A tryptophan near the C-terminal end of the chain was the most distinctive residue of this largely helical site. The target was a DUF393 domain-containing protein from Cyanobacteriota, possibly a single domain of it, and the binder was a 78-residue minibinder that faced it with two helices.

Target sequence: MTYLVIYDGNCNLCTNLVRLLEQLDRGRLFEYAPMQAQEVLSRYGITPQGCELGMILLDPAAPERRWQGSSAAEEIARLLPGGELFVKAYRALPGLKPTGDRFYEQIRDRRYEWFGRRADTYQSQYPTSKS

Starting binder: KKKLSKEEILEEVDEMIDEFFDDLYRNVAKFITRDARRRGLDEDKAEFLLKDAKKAFRIMRRAAKLFVERVLRRQDDD

Structure prediction before any mutation:
Amino acid sequence: MTYLVIYDGNCNLCTNLVRLLEQLDRGRLFEYAPMQAQEVLSRYGITPQGCELGMILLDPAAPERRWQGSSAAEEIARLLPGGELFVKAYRALPGLKPTGDRFYEQIRDRRYEWFGRRADTYQSQYPTSKS
Amino acid sequence: KKKLSKEEILEEVDEMIDEFFDDLYRNVAKFITRDARRRGLDEDKAEFLLKDAKKAFRIMRRAAKLFVERVLRRQDDD
């Protein structure tokens, strides 16, 4: 079973996060597509404006099940080795998730200003193969 | 208007990371302390949990800072 990560391929921070995830997972759980791939967005009913709210995680076999932004980062962390226990505690303790959501949003809103843009859209080594 | 240098951006992000983890710890400490009082938990157990939480947040804080530094210093190498 694989999940699809939709990321901003022109965002330096976002592409480095994807590259880190690629190194950790090595294509076992995740495949990737940039939000600049219009065909992928159309396939899943996602607007380009909707992508500005953050990265999207979805299950191609059940695409209505999806997460975005801070929630997507959280679910990705849960799926990685050792992440389930950490995320379980994170969700259970009051105050932690709101604090993390705020931090995510602050970074997201400054992502281009602080970390720059790519001229070319980053293409993952583990692209979505669904066609 | 004035573009921040990479060192200035790193300094801003480091401060933001520090505030984030300090805030997380304060929330966890408040919750643990209040829950211990309400449930009558052993003071030694609450102190142990606080020490573990502090250590975990220190590790995560360091990892976050190293990642950001890596992104800022190597973003155009390839």
């Amino acid at each position: 079973m694989t999940y699809l990560v939709i990321y901003d391929g022109n965002c330096n921070l976002c592409t480095n996060l994807v590259r880190l995830l690629e190194q950790l997972d090595r294509g076992r759980l995740f495949e990737y597509a940039p939000m600049q791939a219009q065909e992928v967005l159309s396939r899943y009913g996602i607007t380009p404006q909707g992508c500005e709210l953050g990265m999207i995680l979805l299950d191609p076999a059940a695409p209505e099940r999806r997460w975005q932004g801070s929630s997507a980062a959280e679910e990705i962390a849960r799926l990685l080795p050792g992440g389930e226990l950490f995320v379980k505690a994170y969700r259970a303790l009051p105050g932690l998730k709101p604090t993390g959501d705020r931090f995510y949003e602050q970074i997201r809103d400054r992502r281009y200003e602080w970390f720059g843009r790519r001229a070319d859209t980053y293409q993952s080594q583990y692209p979505t193969s669904k066609s | 208007k004035k573009k921040l240098s990479k060192e200035e951006i790193l300094e801003e992000v480091d401060e933001m990371i520090d505030e984030f983890f300090d805030d997380l710890y304060r929330n966890v400490a408040k919750f643990i302390t209040r829950d211990a009082r309400r449930r009558g938990l052993d003071e030694d157990k609450a102190e142990f949990l606080l020490k573990d939480a502090k250590k975990a947040f220190r590790i995560m804080r360091r990892a976050a800072k190293l990642f950001v530094e890596r992104v800022l210093r190597r973003q155009d190498d390839d």

Every structure and binding outcome here was predicted by a model, not measured. Each trial altered the incumbent, the best design up to that point. Substituted residues always belong to the binder, and the residues they touched to the target.

Trial 1 put tyrosine in place of Met16, which lay on the first helix against the target's Phe103, Gln106, Ile107 and Trp114. The variant was predicted to perform worse than the incumbent. It had no reliable pose, perhaps because a rigid ring could not fit where flexible methionine had.

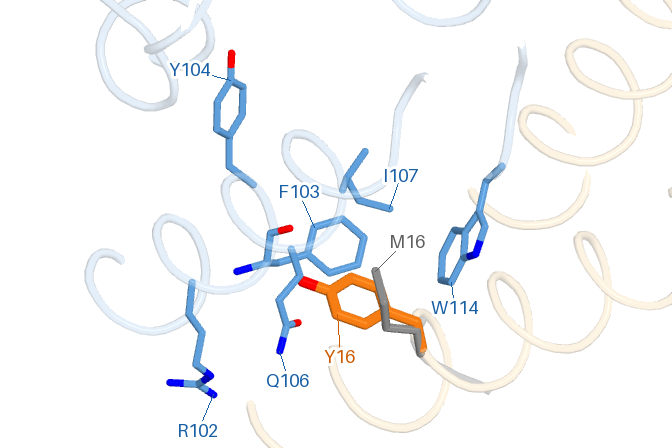
Tyrosine (orange) in place of Met16 (gray), overlaid on the earlier pose, with target residues including Phe103 and Trp114 in blue. Each close-up shows one of several predicted models, with close polar atoms joined by dashes; the text counts only contacts that most of the models share.

Trial 2 combined alanine in place of Phe20, histidine in place of Asp23, asparagine in place of Phe67 and threonine in place of Asp76. Phe20 had covered the target's Thr99, Gly100 and Phe103, and Asp23 had formed a salt bridge with Arg102. Phe67, on the second helix, had met Asn16, Leu17 and Leu20, while Asp76 had no steady partner. The modelled hold loosened. No dependable pose emerged, plausibly because two rings and a charge pair were removed together.

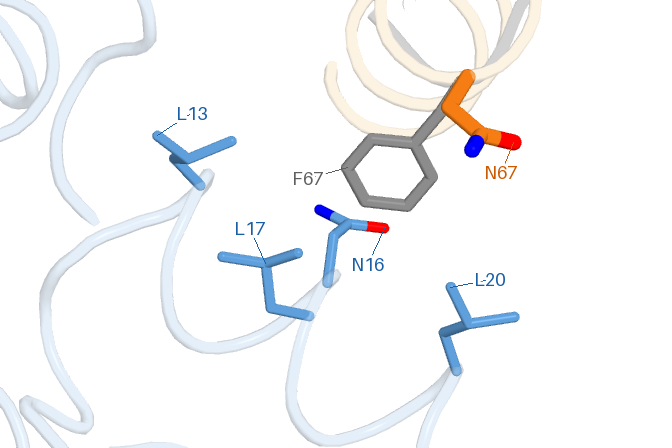
Asparagine in place of Phe67, overlaid on the earlier pose, near the target's Asn16, Leu17 and Leu20.

Trial 3 placed asparagine at Val28, a first-helix neighbor of the target's Leu96. So edited, the binder was expected to bind less strongly. Its placement was uncertain, but a polar amide was probably a poor partner for leucine.

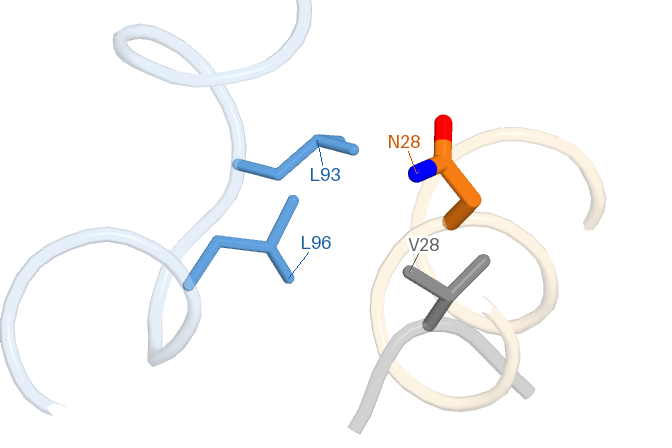
Asparagine in place of Val28, near the target's Leu93 and Leu96.

Trial 4 used phenylalanine in place of Leu4, alanine in place of Met16, lysine in place of Phe31 and tyrosine in place of Phe67. Leu4 had grazed the target's Trp114, Phe31 had rested on Pro94, and the other two had their original contacts. Predicted binding deteriorated. With no trustworthy pose, lost nonpolar surface at positions 16 and 31 was only a possible cause.

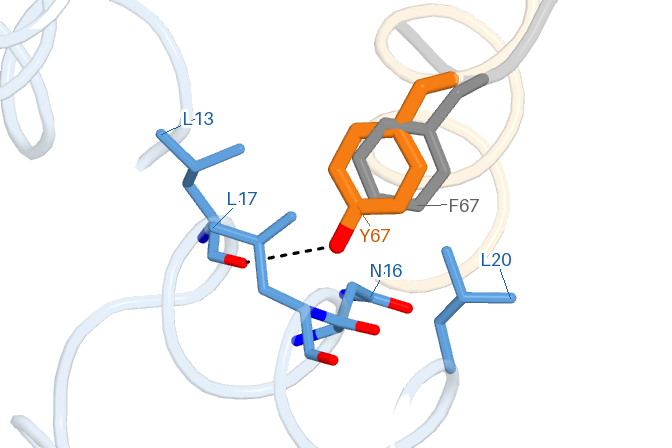
Tyrosine in place of Phe67, near the target's Asn16, Leu17 and Leu20.

Trial 5 brought histidine in place of Asn27, tyrosine in place of Phe31, histidine in place of Phe67 and glutamate in place of Gln75. Asn27 had hydrogen-bonded to the target's Thr99, Gln75 had brushed Asn12 and Phe115, and the phenylalanines sat as before. The computed outlook was neutral. His27 lay on Gly95 and Leu96 and bonded to the Pro94 backbone, and Tyr31 met Leu93. His67 kept only Leu17 and Glu75 had no steady contact, so gains and losses may have cancelled.

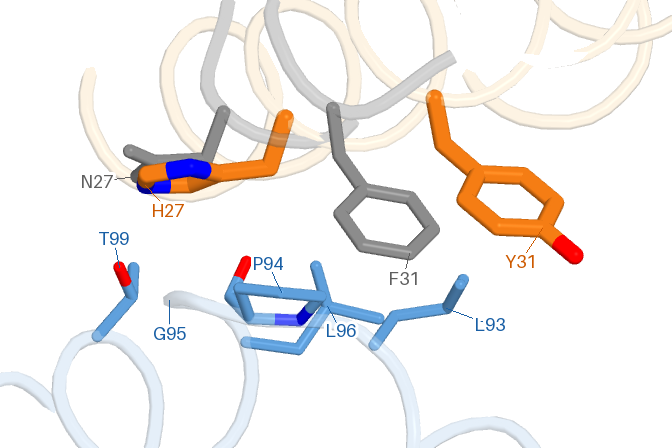
Histidine in place of Asn27 and tyrosine in place of Phe31, along the target's Leu93 to Thr99.

Trial 6 put isoleucine in place of Val71, which touched the target's Leu13, Asn16 and Phe115 from the second helix. In the prediction, this binder performed like the incumbent. Ile71 retained only Asn16, while the binder's Asn27 picked up Gly95. The extra carbon seemed tolerated but unhelpful.

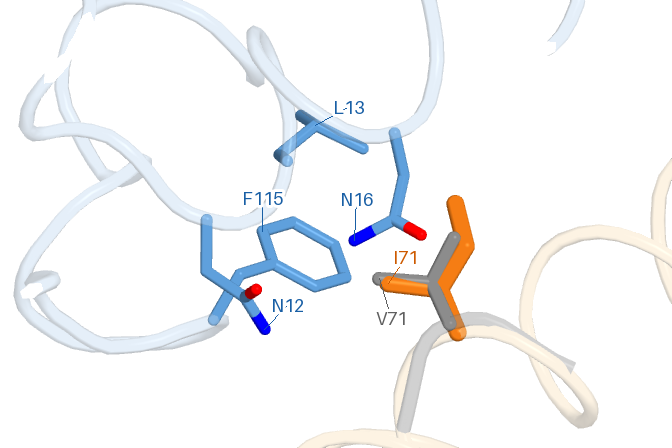
Isoleucine in place of Val71, near the target's Leu13, Asn16 and Phe115.

Trial 7 joined isoleucine in place of Glu12, isoleucine in place of Met16, histidine in place of Phe20 and tryptophan in place of Leu72. Glu12 had skimmed the target's Trp114, Met16 and Phe20 had shared Phe103, and Leu72 had leaned on Phe115. The variant was predicted to do worse than the incumbent. It could not be placed with confidence, and no single substitution could be blamed.

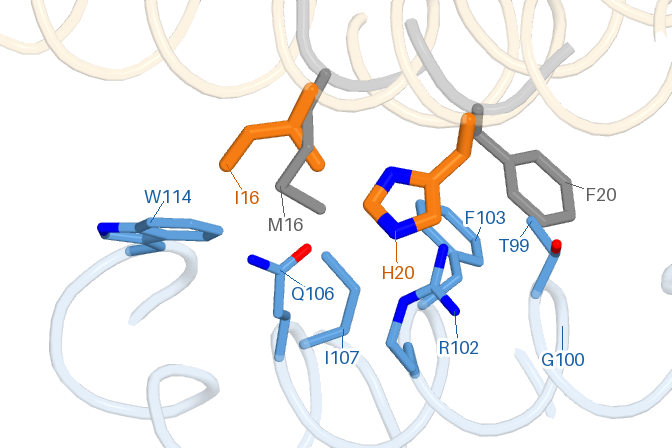
Histidine in place of Phe20 and isoleucine in place of Met16, near the target's Thr99, Phe103 and Trp114.

Trial 8 put leucine in place of Asn27, the hydrogen-bonding partner of the target's Thr99. The modelled hold tightened, and the substitution was carried forward. Leu27 settled on Gly95 and Leu96, although the binder's Phe67 lost the target's Leu20. Covering this nonpolar patch was apparently worth more than the hydrogen bond.

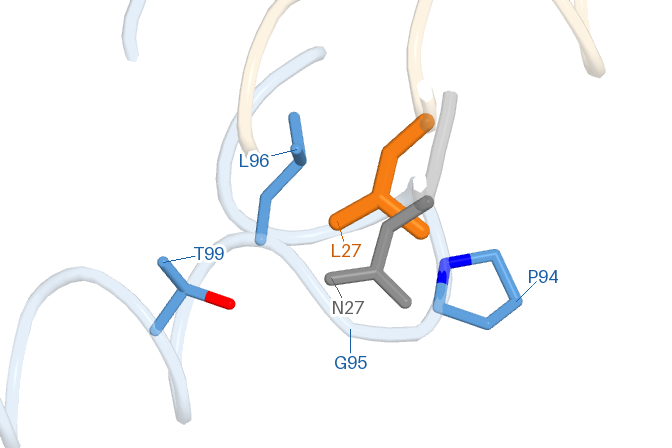
Leucine in place of Asn27, near the target's Gly95, Leu96 and Thr99.

Trial 9 tried threonine in place of Ile17, asparagine in place of Phe20, tyrosine in place of Leu27 and isoleucine in place of Leu72. Ile17 and Phe20 had both touched the target's Phe103, Leu27 had covered Gly95 and Leu96, and Leu72 had met Phe115. This binder was expected to bind far less strongly. No reliable pose was found, though two polar groups facing Phe103 were a plausible liability.

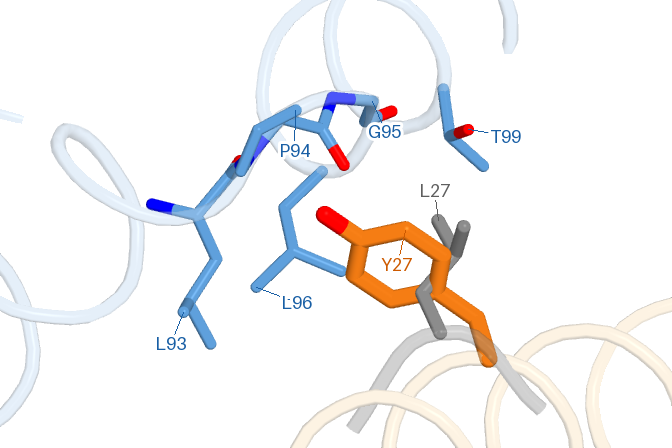
Tyrosine in place of Leu27, overlaid on the earlier pose, near the target's Gly95 and Leu96.

Trial 10 put glutamine in place of Val71, then in contact with the target's Asn16 and Phe115. Predicted binding deteriorated sharply, leaving no credible pose. Since isoleucine had been tolerated, the position probably needed a compact nonpolar side chain.

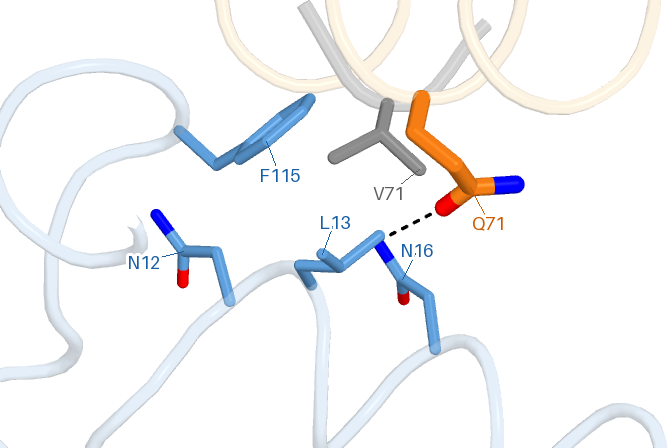
Glutamine in place of Val71, near the target's Asn16 and Phe115.

Trial 11 put glutamate in place of Phe20, whose ring lay over the target's Thr99, Gly100 and Phe103. The computed outlook was strongly negative. The pose was unresolved, but the likely cost was trading a broad nonpolar face for a charge with no partner there.

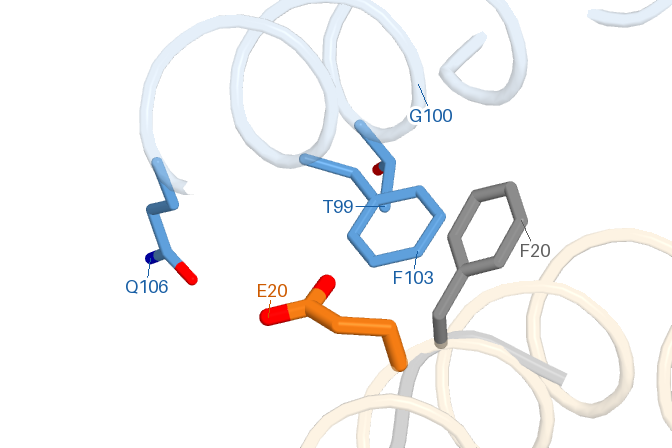
Glutamate in place of Phe20, near the target's Thr99, Gly100 and Phe103.

Trial 12 tested tyrosine alone in place of Phe31, which by then rested on the target's Leu93. The variant was predicted to outperform the incumbent and replaced it. Tyr31 packed against Leu93 and Pro94 and hydrogen-bonded to the Pro94 backbone. The added hydroxyl presumably anchored the ring on this loop, a bond not seen in trial 5, where His27 had engaged that backbone.

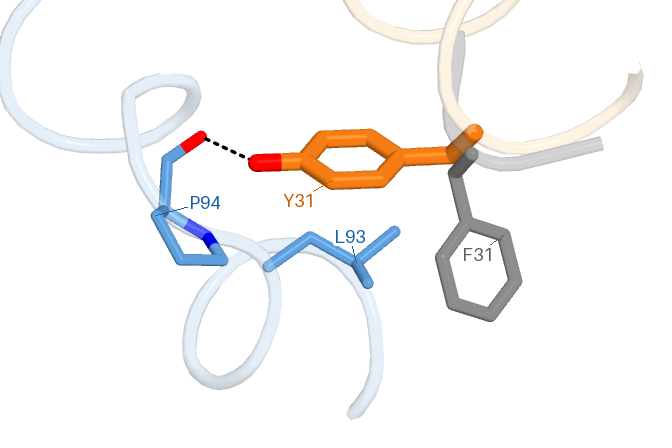
Tyrosine in place of Phe31, beside the target's Leu93 and Pro94.

Trial 13 put tryptophan in place of Asp78, the binder's terminal residue, which grazed the target's Gly116, Arg117 and Arg118. Predicted performance was on par with the incumbent. Trp78 only brushed Asn12 and Arg118, suggesting that the tail offered a large ring little to grip.

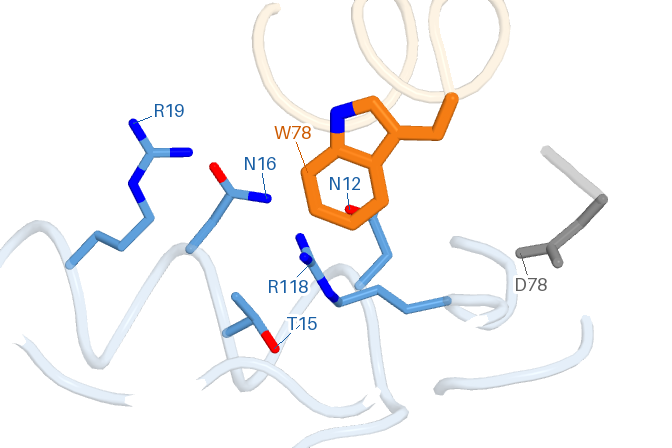
Tryptophan in place of Asp78, with the old binder overlaid on the new pose, near the target's Asn12 and Arg118.

Trial 14 combined glutamine in place of Glu12, valine in place of Leu50, isoleucine in place of Val71 and valine in place of Leu72. Glu12 had skimmed the target's Trp114, Leu50 had no steady contact, and Leu72 had touched Phe115. Val71 had met Leu13, Asn16 and Phe115, with a backbone hydrogen bond to Asn12. The modelled hold tightened, and all four were kept.

Gln12 packed on Trp114 and hydrogen-bonded to it, while Val50 stayed clear of the target. Ile71 kept Asn16 and Phe115, and Val72 kept Phe115. The binder's Val13 also reached Phe115, and its Arg74 no longer sat near the target's like-charged Arg19. Closer enclosure of the two aromatic residues may have helped, but the credit could not be divided.

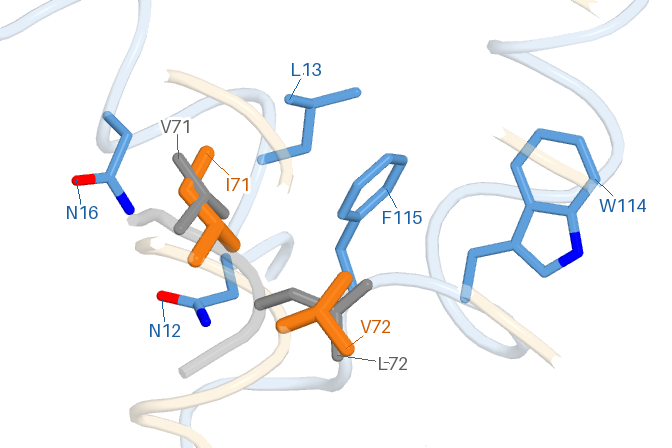
Isoleucine in place of Val71 and valine in place of Leu72, near the target's Asn16, Trp114 and Phe115.

Trial 15 used lysine in place of Gln12, isoleucine in place of Met16, aspartate in place of Tyr31 and glutamate in place of Gln75. Gln12, Met16 and Tyr31 had held the contacts already described, and Gln75 had touched the target's Phe115 and bonded to the Trp114 backbone. The binder was expected to bind much less strongly. Lys12 still touched Trp114, Asp31 kept only Leu93 and Glu75 shifted to Gly116, all without their predecessors' hydrogen bonds. Ile16 missed Ile107, and the binder's Val13 and Leu24 lost Phe115 and Thr99, respectively. These losses probably added up.

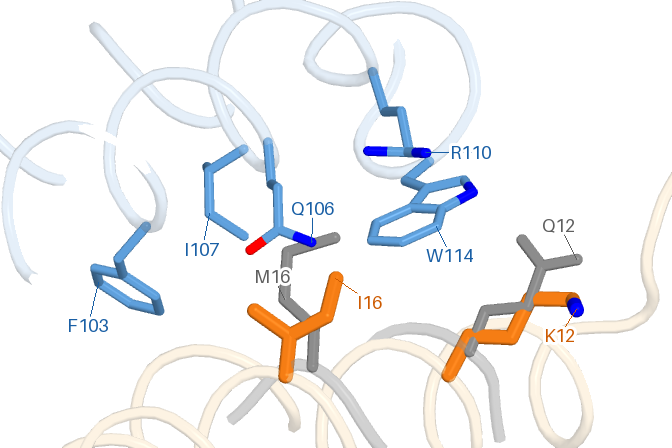
Isoleucine in place of Met16 and lysine in place of Gln12, near the target's Phe103, Ile107 and Trp114.

Trial 16 brought threonine in place of Gln12, glutamine in place of Met16, aspartate in place of Glu19 and isoleucine in place of Val68. Gln12 and Met16 had both met the target's Trp114, Glu19 had no steady partner, and Val68 had touched Phe115. Predicted binding deteriorated severely. Thr12 touched Trp114 without a hydrogen bond, and Gln16 only grazed Phe103, Gln106 and Trp114. Asp19 and Ile68 left their positions' contacts unchanged, so positions 12 and 16 were the likelier causes.

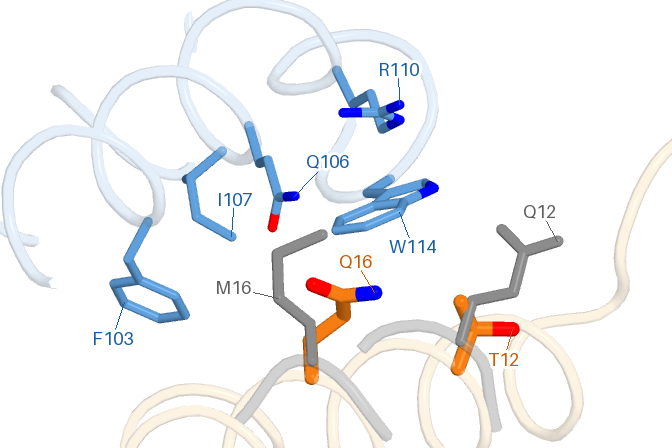
Glutamine in place of Met16 and threonine in place of Gln12, near the target's Phe103, Gln106 and Trp114.

Trial 17 returned to glutamate in place of Phe20, which now lay on the target's Thr99 and Phe103. The computed outlook was strongly negative. Glu20 kept only Phe103, and the binder's Val13 lost Phe115. The gains elsewhere apparently could not offset a charge on this patch.

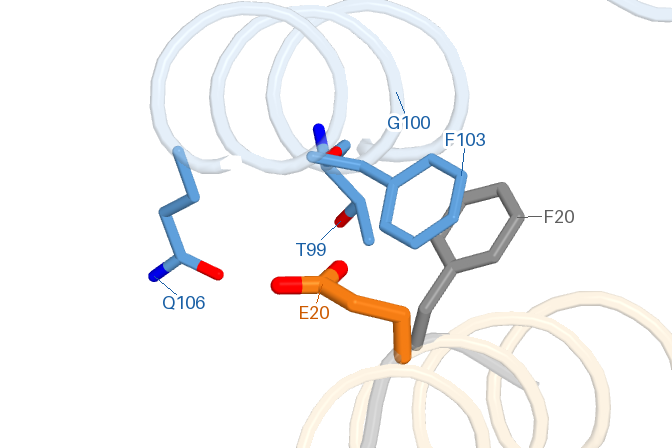
Glutamate in place of Phe20, near the target's Thr99 and Phe103.

The best design came from trial 14 and carried Gln12, Leu27, Tyr31, Val50, Ile71 and Val72. It was predicted to bind far better than the starting binder, with a confidently modelled interface.

Final binder: KKKLSKEEILEQVDEMIDEFFDDLYRLVAKYITRDARRRGLDEDKAEFLVKDAKKAFRIMRRAAKLFVERIVRRQDDD

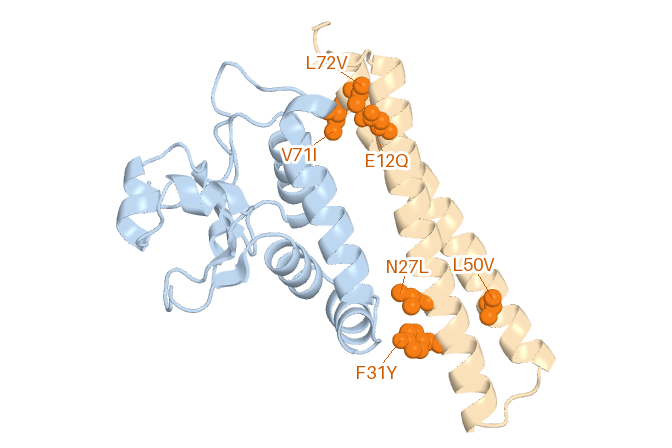
The final complex, with the target pale blue, the binder pale orange and side chains differing from the start as orange spheres.

The predictions favored a mostly nonpolar binder face with a few well-placed polar groups. On the first helix, Ile9, Val13 and flexible Met16 packed against the target's Trp114, while Met16, Ile17 and aromatic Phe20 covered its Phe103. Further along, the target's Gly95 and Leu96 suited leucine at binder position 27, with valine at 28, and its Leu93 and Pro94 suited tyrosine at 31. On the second helix, branched aliphatic residues at 68, 71 and 72 surrounded the target's Phe115, and Phe67 met its Asn16 and Leu17. The binder's Gln12 and Gln75 hydrogen-bonded to Trp114 and its Asp23 paired with Arg102, although none was tested alone.

The clearest things to avoid were a charge at binder position 20, polar amides at 28 or 71, and tyrosine at 16. Every variant that replaced Met16 or Phe20 was predicted to bind less well, though most carried other substitutions too, and added bulk at the binder's C-terminus brought no predicted gain.